A tryptophan in a surface loop is the most distinctive residue of this binding site, offering a broad aromatic face and a ring NH that can donate a hydrogen bond. It belongs to a RelE/ParE family toxin of a type II toxin-antitoxin system from Verrucomicrobiota. The binder is an antibody Fv, with a heavy chain (HC) and a light chain (LC), each numbered sequentially.

Target sequence: MNGWQFVVHQHALETIDHLRLSDRRQIRAALLRLIEDPWQIPDAEIRPPNDRIYLVKNVRSLRVIYWLDAFAREVYIVRVDCPK

Starting design: VH: DVQLQESGPSLVKPSQTLSLTCSVTGDSITNYAWSWIRKFPGNRLEYMGFVSNKGTVYYNPSLKSRISITRDTSKNQYYLDLNSVTTEDTATYYCANHETSYWGQGTLVTVSA VL: DIVLTQSPATLSVTPGNSVSLSCRASQSIGDDLHWYQQKSHESPRLLIKYASTLESGIPSRFSGSGSGTDFTLSINSVETEDFGMYFCQQESPALATFGGGTKLEIK

Co-folded model of the target and the binder:
């Protein structure tokens, strides 16, 4: 096992809990794929002023916003966006 | 503990392909993403590219027409091929995991006629 | 691309004195900045992770500060084993980026 785990910020968890079941299942599958291959190429990057760079994984109509803590081997799930 | 060792020629002629091997012991290479990094004579470091845990590659755009990184999971090794070298490719070449917490000792490769 | 600019390129110091090394990022990277030391004929060694967190086994005379675009590595009371190259590095899934380095040498 590669020793990677995901950590879900409370806001992201709340968003996931309110998703339709089919979307929640797709998010869960995407998170599992992220910990299996953390260094996969992201679908996009977000470069906010005065903050770190965040990574984006598209899951159907949703965007998973995350970053990698390589020293802790954790995929931090910061939020899940509904683009609209 | 994970240990890395570079191997390959120390001298390569211009226009040839520089080929290096990184041998990994102490863990499976499928548990990490693996990188090649080089240090030029002026002490500048350049991140050349990496191969992910599942075998996907990403290359430095400055090199992507010349570079290939591959791996052999059965031998627990990964490889660098750099085509069409010039004297400007003279450097110490390091293998490392992508997060750069494990490094090989480095191997000097001189490109000279 | 993120560019990391280190200054000065060379810093001459008498052992016992303190120094600060600068690293500037071309855009904000939060605290995602790490410091490495490389002595002659050795591989780089991690000193500081996430701008200010001292790696286990690194002497407490090393410290890091900053966030966003401006970062500093400080060495309080430089010792003779501290001479060598210092690199800042940011980590990205695409590629890591290194600064150009600061050479710390004896005055």
């Amino acid at each position: 096992m590669n020793g990677w785990q995901f950590v879900v910020h409370q806001h992201a968890l709340e968003t996931i809990d309110h998703l339709r079941l089919s979307d929640r299942r797709q998010i869960r599958a995407a998170l599992l794929r992220l910990i299996e291959d953390p260094w996969q190429i992201p679908d996009a990057e977000i470069r906010p002023p005065n903050d770190r760079i965040y990574l984006v994984k598209n899951v159907r109509s949703l965007r998973v916003i995350y970053w990698l803590d390589a020293f802790a081997r954790e995929v931090y799930i910061v939020r899940v966006d509904c683009p609209k | 503990d994970v240990q890395l060792q570079e191997s390959g020629p120390s001298l390569v002629k211009p226009s040839q392909t520089l080929s290096l091997t990184c041998s990994v012991t102490g863990d499976s290479i499928t548990n990490y993403a693996w990188s090649w990094i080089r240090k030029f004579p002026g002490n500048r470091l350049e991140y050349m590219g990496f191969v992910s845990n599942k075998g996907t590659v990403y290359y430095n755009p400055s090199l992507k027409s010349r570079i290939s990184i591959t791996r052999d999971t059965s031998k627990n090794q990964y490889y660098l091929d750099l085509n069409s070298v010039t004297t400007e490719d003279t450097a110490t070449y390091y293998c490392a995991n992508h997060e750069t917490s494990y490094w090989g000792q480095g191997t000097l490769v001189t490109v000279s006629a | 691309d993120i560019v990391l600019t280190q200054s000065p390129a060379t810093l001459s110091v008498t052992p016992g004195n303190s120094v600060s090394l600068s690293c500037r990022a071309s855009q904000s990277i939060g605290d995602d900045l790490h410091w490495y030391q490389q002595k002659s004929h050795e591989s780089p060694r991690l000193l500081i992770k996430y701008a200010s967190t001292l790696e286990s086994g690194i002497p407490s005379r090393f410290s890091g500060s900053g966030s966003g675009t401006d970062f500093t590595l400080s060495i309080n009371s430089v010792e003779t084993e501290d001479f060598g190259m210092y690199f800042c590095q940011q980590e990205s899934p695409a590629l890591a980026t290194f600064g150009g380095g600061t050479k710390l040498e004896i005055k």

All structures and changes in binding described here come from computation, not experiment. Antibody residues carry HC or LC, and unlabelled residues are the target's.

The tryptophan is W39, initially surrounded by HC A33, F50, H98 and E99 and by LC E91. CDR-H2 meets D37, CDR-L1 follows the loop from R47 to R52, and LC H34, L46, K49 and Y50 gather around F71. Each round mutates the running best, beginning with this design.

## Round 1: CDR-H2 and the LC loops

The mutations are S to Y at HC position 52, G to F at LC 30, Y to L at LC 50 and E to S at LC 91. Together they are predicted to be very harmful.

Originally HC S52 hydrogen bonds to D37, LC G30 pairs backbones with D51, LC Y50 engages D69 and F71, and LC E91 touches W39. The variant has no reliable placement on the target. Aromatic rings may crowd spaces that suited small residues, but no single cause can be isolated.

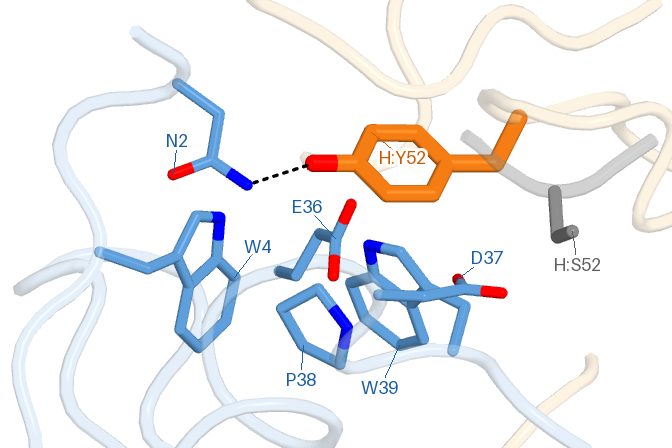
S to Y at HC 52 near D37 and W39, with the old side chain gray, the new one orange and target residues blue. Dashes in these pictures mark polar contacts in a single prediction; only those that persist from model to model count as bonds in the text.

## Round 2: Exchanging aromatics

HC 32 changes from Y to L, HC 50 from F to Y, HC 54 from K to Y and LC 50 from Y to I. The modelled interface deteriorates sharply.

Again the binding geometry is uncertain. The original HC Y32 grazes R73, HC F50 lies against W39 and HC K54 meets D37. Isoleucine at LC 50 lacks the hydroxyl that tyrosine can offer D69, one possible cost among several.

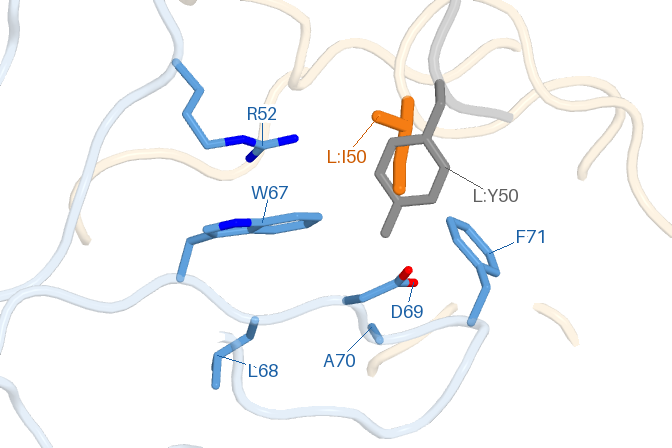
Y to I at LC 50 near D69 and F71, with the variant superimposed on the earlier pose.

## Round 3: HC 32 and LC 30

Changing Y to N at HC 32 and G to D at LC 30 is expected to hurt.

In CDR-H1, HC N32 gains a hydrogen bond to R73. In CDR-L1, however, LC D30 loses glycine's backbone bond and puts a negative charge beside D51. The bond from LC S28 to D51 and the packing of HC E99 on W39 also disappear. Charge repulsion plausibly contributes.

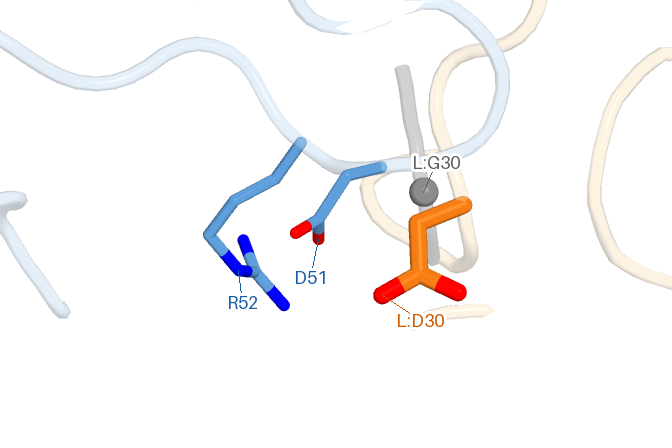
G to D at LC 30, beside D51 and R52.

## Round 4: LC 28 and 92

S becomes R at LC 28, and S becomes Y at LC 92. The pair is predicted to be harmful.

LC R28 trades serine's bond to the D51 backbone for bonds to N50 and the P49 backbone. LC Y92, in CDR-L3, newly reaches I53, L55 and the L68 backbone. Meanwhile LC Q27 releases R47, and HC K54 loses its backbone bond to D37. Local gains apparently fail to repay losses elsewhere.

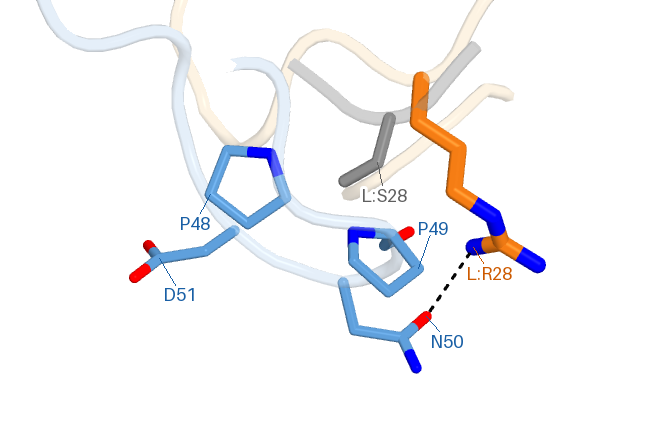
S to R at LC 28, alongside P49, N50 and D51.

## Round 5: LC 30

With G to L at LC 30 alone, the modelled interface deteriorates.

Leucine rests against D51 and R52, but the backbone pairing with D51 goes, along with the LC S28 bond to D51 and LC Q27's hold on R47. Since an uncharged residue also hurts, added bulk or lost glycine flexibility may matter here, beyond any repulsion in round 3.

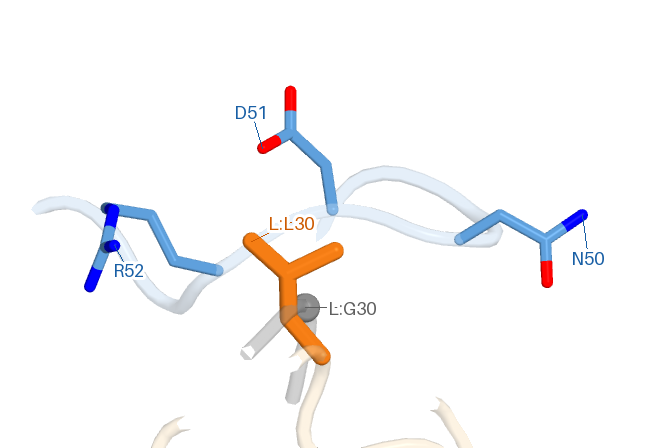
G to L at LC 30, next to N50, D51 and R52.

## Round 6: LC 28

S to P at LC 28 is predicted to be harmless, with no clear gain.

Proline keeps the contact with P49 but cannot donate a hydrogen bond to the D51 backbone. That bond appears dispensable when a compact residue fills the position. The running best retains serine.

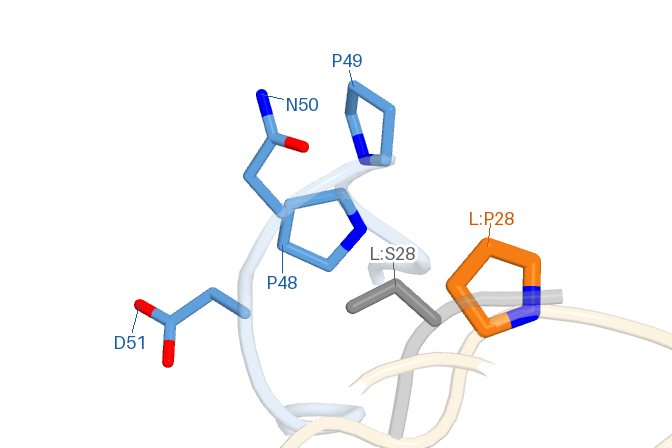
S to P at LC 28, with the loop from P48 to D51.

## Round 7: LC 28 again

Replacing S with W at LC 28 is expected to hurt.

Tryptophan leans on N50, giving up P49 and D51. HC N31 gains a bond to the N2 backbone and HC K54 a salt bridge to E36, but the LC Q27 contacts with R47 and the HC K54 backbone bond to D37 vanish, as in round 4. Large residues here seem to shift the wider interface.

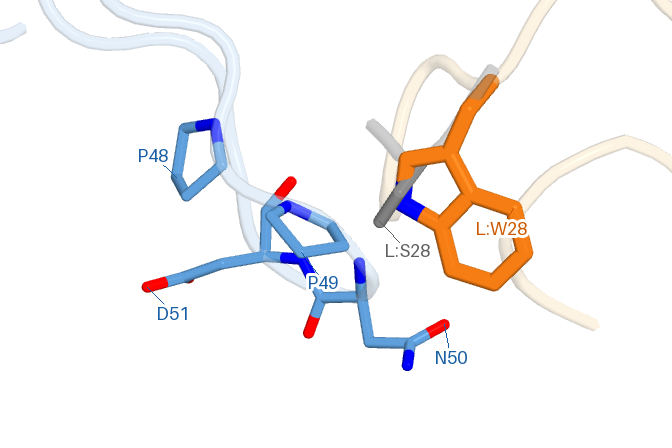
S to W at LC 28, near P49 and N50.

## Round 8: CDR-H2 and CDR-L1

This round combines K to R at HC 54, T to I at HC 56, S to R at LC 28 and D to T at LC 32. The set is predicted to be severely harmful.

HC R54 still touches D37 but lacks the backbone bond, and HC I56 merely brushes it. LC R28 bonds through its backbone to R47. Neutral LC T32 cannot keep aspartate's salt bridge to R52, and the bonds from LC G30 to D51 and LC Y50 to D69 also break. These polar losses probably add up.

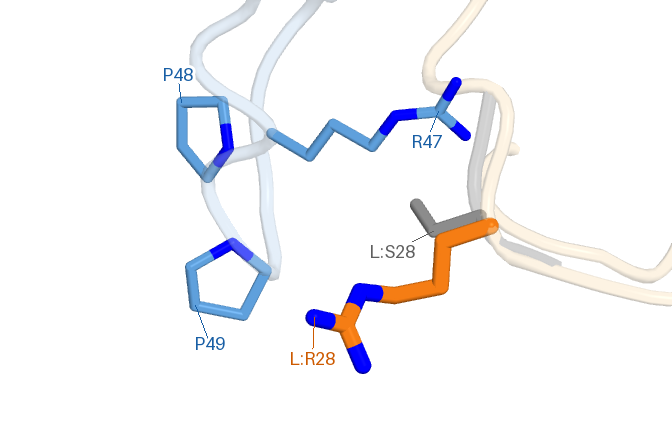
S to R at LC 28 near R47 and P49, with the old binder superimposed on the new pose.

## Round 9: HC 52

S to G at HC 52 is predicted to be helpful, and the variant becomes the running best.

Serine's hydrogen bond to D37 is gone, and glycine only grazes W39. The backbones of HC N53 and K54 also release D37, and that of HC N31 releases R73. In exchange, HC N53 bonds to the E36 backbone and HC T56 settles against I41. Removing the side chain may let CDR-H2 fit the target loop more comfortably.

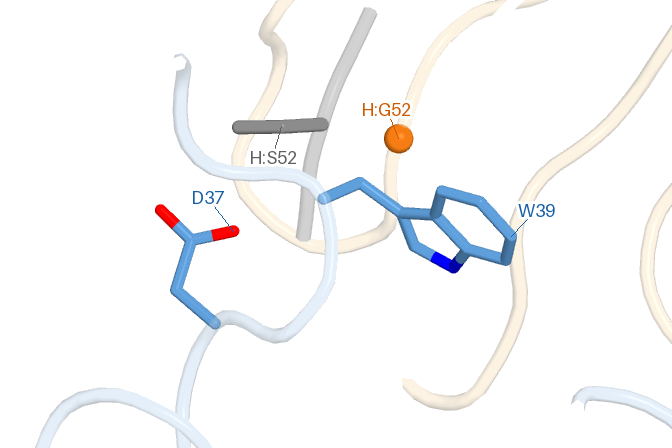
S to G at HC 52, near D37 and W39.

## Round 10: CDR-H2, CDR-H3 and CDR-L1

G becomes W at HC 52, K becomes H at HC 54, H becomes Y at HC 98 and S becomes N at LC 28. The combination is expected to hurt badly.

Before mutation, HC G52 and H98 border W39, HC K54 touches D37, and LC S28 bonds to the N50 and D51 backbones. Afterwards no trustworthy complex emerges. Crowding around W39 is a reasonable but unproven explanation.

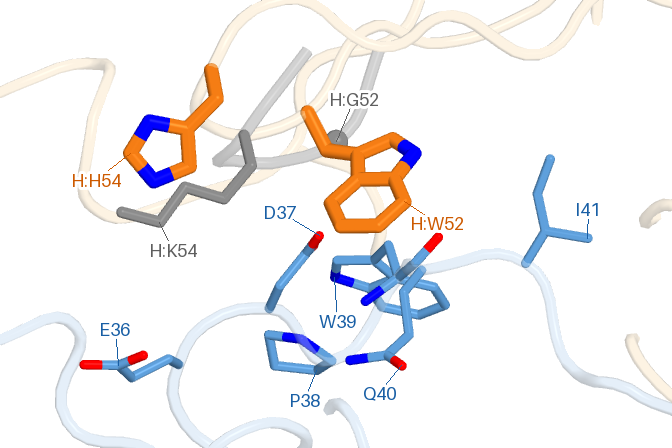
G to W at HC 52 and K to H at HC 54 near D37 and W39, with the variant superimposed on the earlier pose.

## Round 11: HC 52 and 58, LC 28 and 50

The mutations are G to P at HC 52, Y to T at HC 58, S to T at LC 28 and Y to L at LC 50. The modelled interface deteriorates greatly.

The variant's placement is too uncertain to assign contacts. It gives up HC Y58, which engages W39, and LC Y50, which spans W67, D69 and F71. Proline may also constrain CDR-H2. Every replacement of LC Y50 so far accompanies a large predicted loss, though always alongside other mutations.

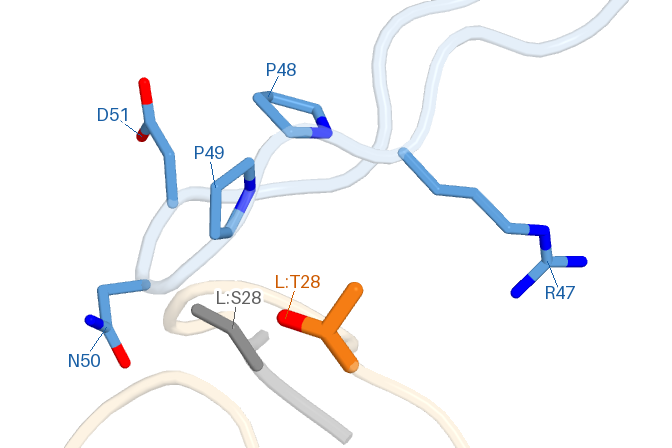
S to T at LC 28, beside the loop from R47 to D51.

## Round 12: HC 53 and LC 49

N to Y at HC 53 with K to Y at LC 49 is predicted to be very harmful.

HC Y53 exchanges asparagine's bond to the E36 backbone for packing on N2, P38 and W39 and a hydrogen bond to W4. In the framework, LC Y49 touches F71 as lysine does. HC N31 leaves N2 and LC P93 leaves E45, but the contacts do not explain so large a decline.

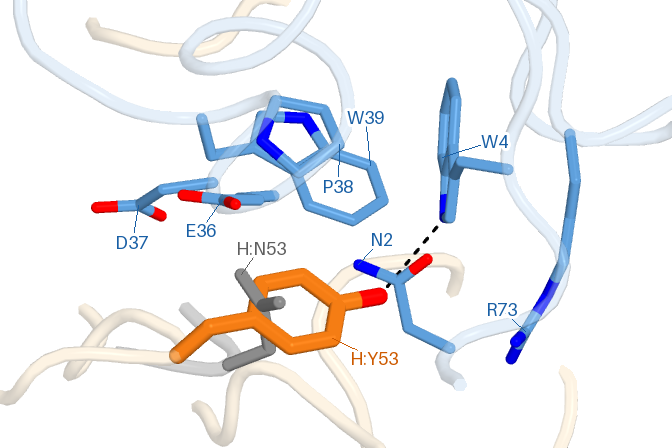
N to Y at HC 53, among N2, W4, E36, P38 and W39.

## Round 13: LC 93

Changing P to E at LC 93 is expected neither to help nor to hurt.

Proline in CDR-L3 lies against E45, I53 and L55. Glutamate retains I53 and forms a salt bridge to R47, while LC S92 gains contact with I53. The new charge pair may simply offset the lost packing, and the running best keeps proline.

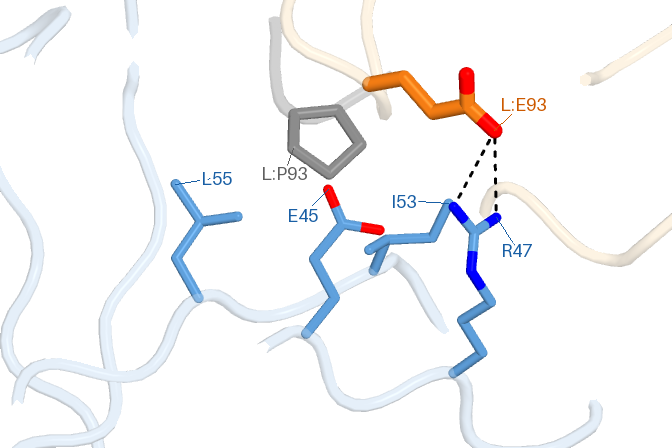
P to E at LC 93, among E45, R47, I53 and L55.

## Round 14: CDR-H3

With E to D at HC 99 and S to G at HC 101, the modelled interface improves. Both mutations join the running best.

HC D99 keeps glutamate's hydrogen bond to W39 and contact with A70. It no longer packs on W39, but restores a salt bridge to R73 seen in the starting design. HC N31 leaves N2 and regains its backbone bond to R73, while HC G101 just reaches F71. The shorter acid may bridge W39 and R73 better, although glycine could share the credit.

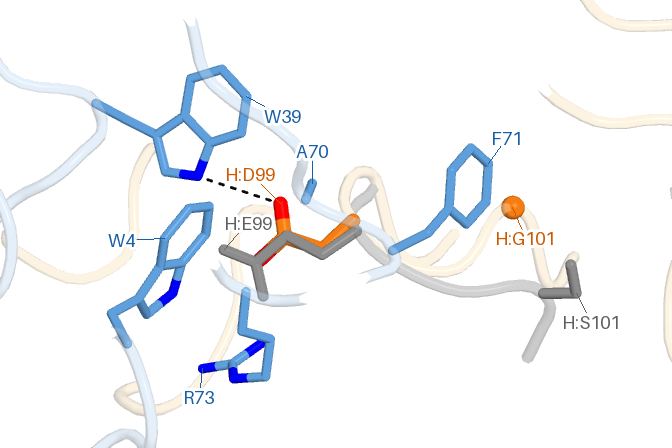
E to D at HC 99 and S to G at HC 101, with W39, A70, F71 and R73.

## Round 15: CDR-L3

E becomes R at LC 91, P becomes T at LC 93, A becomes L at LC 94 and L becomes I at LC 95. Together they are expected to help, and all are carried forward.

In the preceding design, LC E91, A94 and L95 have no persistent target contacts. Now LC R91 lies against F71, and LC L94 covers W39 and P42. LC T93 gives up proline's packing, only skimming R47 and I53, and LC I95 still makes no lasting contact. HC Y58 gains packing on W39 and a bond to the I41 backbone. Better coverage of the target's rings plausibly outweighs losing the HC K54 salt bridge to E36 and the LC G30 bond to D51.

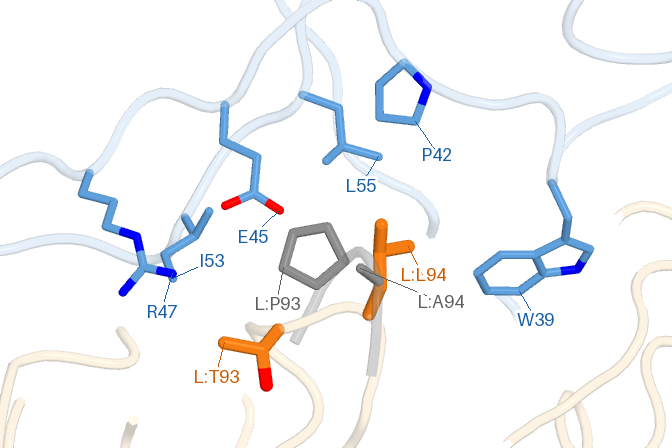
P to T at LC 93 and A to L at LC 94, near W39, P42, R47 and I53.

## Round 16: HC 58

Y to N at HC 58 is predicted to be harmful, so tyrosine stays.

This CDR-H2 tyrosine packs on W39 and I41 and hydrogen bonds to the backbone of W39, Q40 and I41. Asparagine keeps only the bond to W39, and HC N53 releases E36. The HC K54 salt bridge and LC G30 bond return without compensating, suggesting that tyrosine's ring and reach matter more.

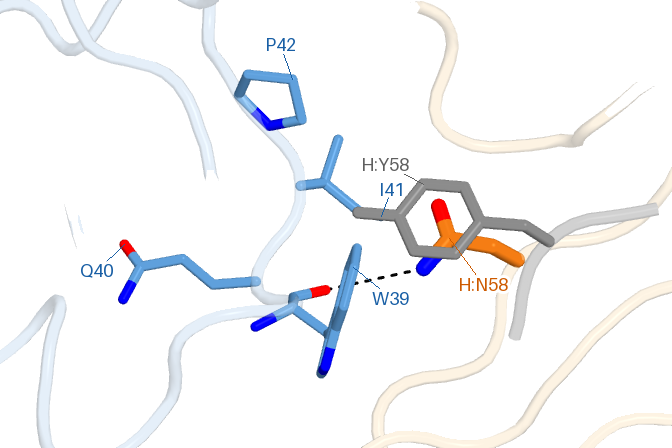
Y to N at HC 58, beside W39, Q40, I41 and P42.

## What the target wants

The best design overall comes from round 15 and includes the mutations of rounds 9 and 14. Its interface is modelled with confidence, and its predicted binding is far better than at the start.

Final design: VH: DVQLQESGPSLVKPSQTLSLTCSVTGDSITNYAWSWIRKFPGNRLEYMGFVGNKGTVYYNPSLKSRISITRDTSKNQYYLDLNSVTTEDTATYYCANHDTGYWGQGTLVTVSA VL: DIVLTQSPATLSVTPGNSVSLSCRASQSIGDDLHWYQQKSHESPRLLIKYASTLESGIPSRFSGSGSGTDFTLSINSVETEDFGMYFCQQRSTLIATFGGGTKLEIK

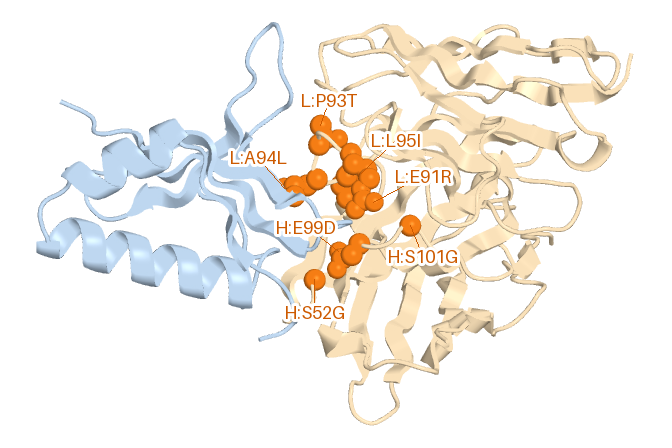
The final complex, with the target pale blue, the binder pale orange and side chains that differ from the start as orange spheres.

The predictions favor enclosing W39 with aromatic and nonpolar residues: HC A33, F50, H98 and Y58, and LC L94. Single mutations specifically support tyrosine at HC 58 and glycine at HC 52. A short acid at HC 99 links W39 to R73, while LC Y50 and R91, with LC H34, L46 and K49, cover F71. The support for HC D99, LC R91 and LC L94 comes only from grouped mutations.

Along the target's polar loop, the models favor glycine at LC 30, a compact residue at LC 28 and an acid at LC 32 facing R52. They argue against bulk at LC 28 or 30 and, less directly, against aromatics at HC 52, negative charge beside D51 and replacing LC Y50. A new hydrogen bond or salt bridge is no guarantee of a predicted gain, because neighboring contacts can shift with it.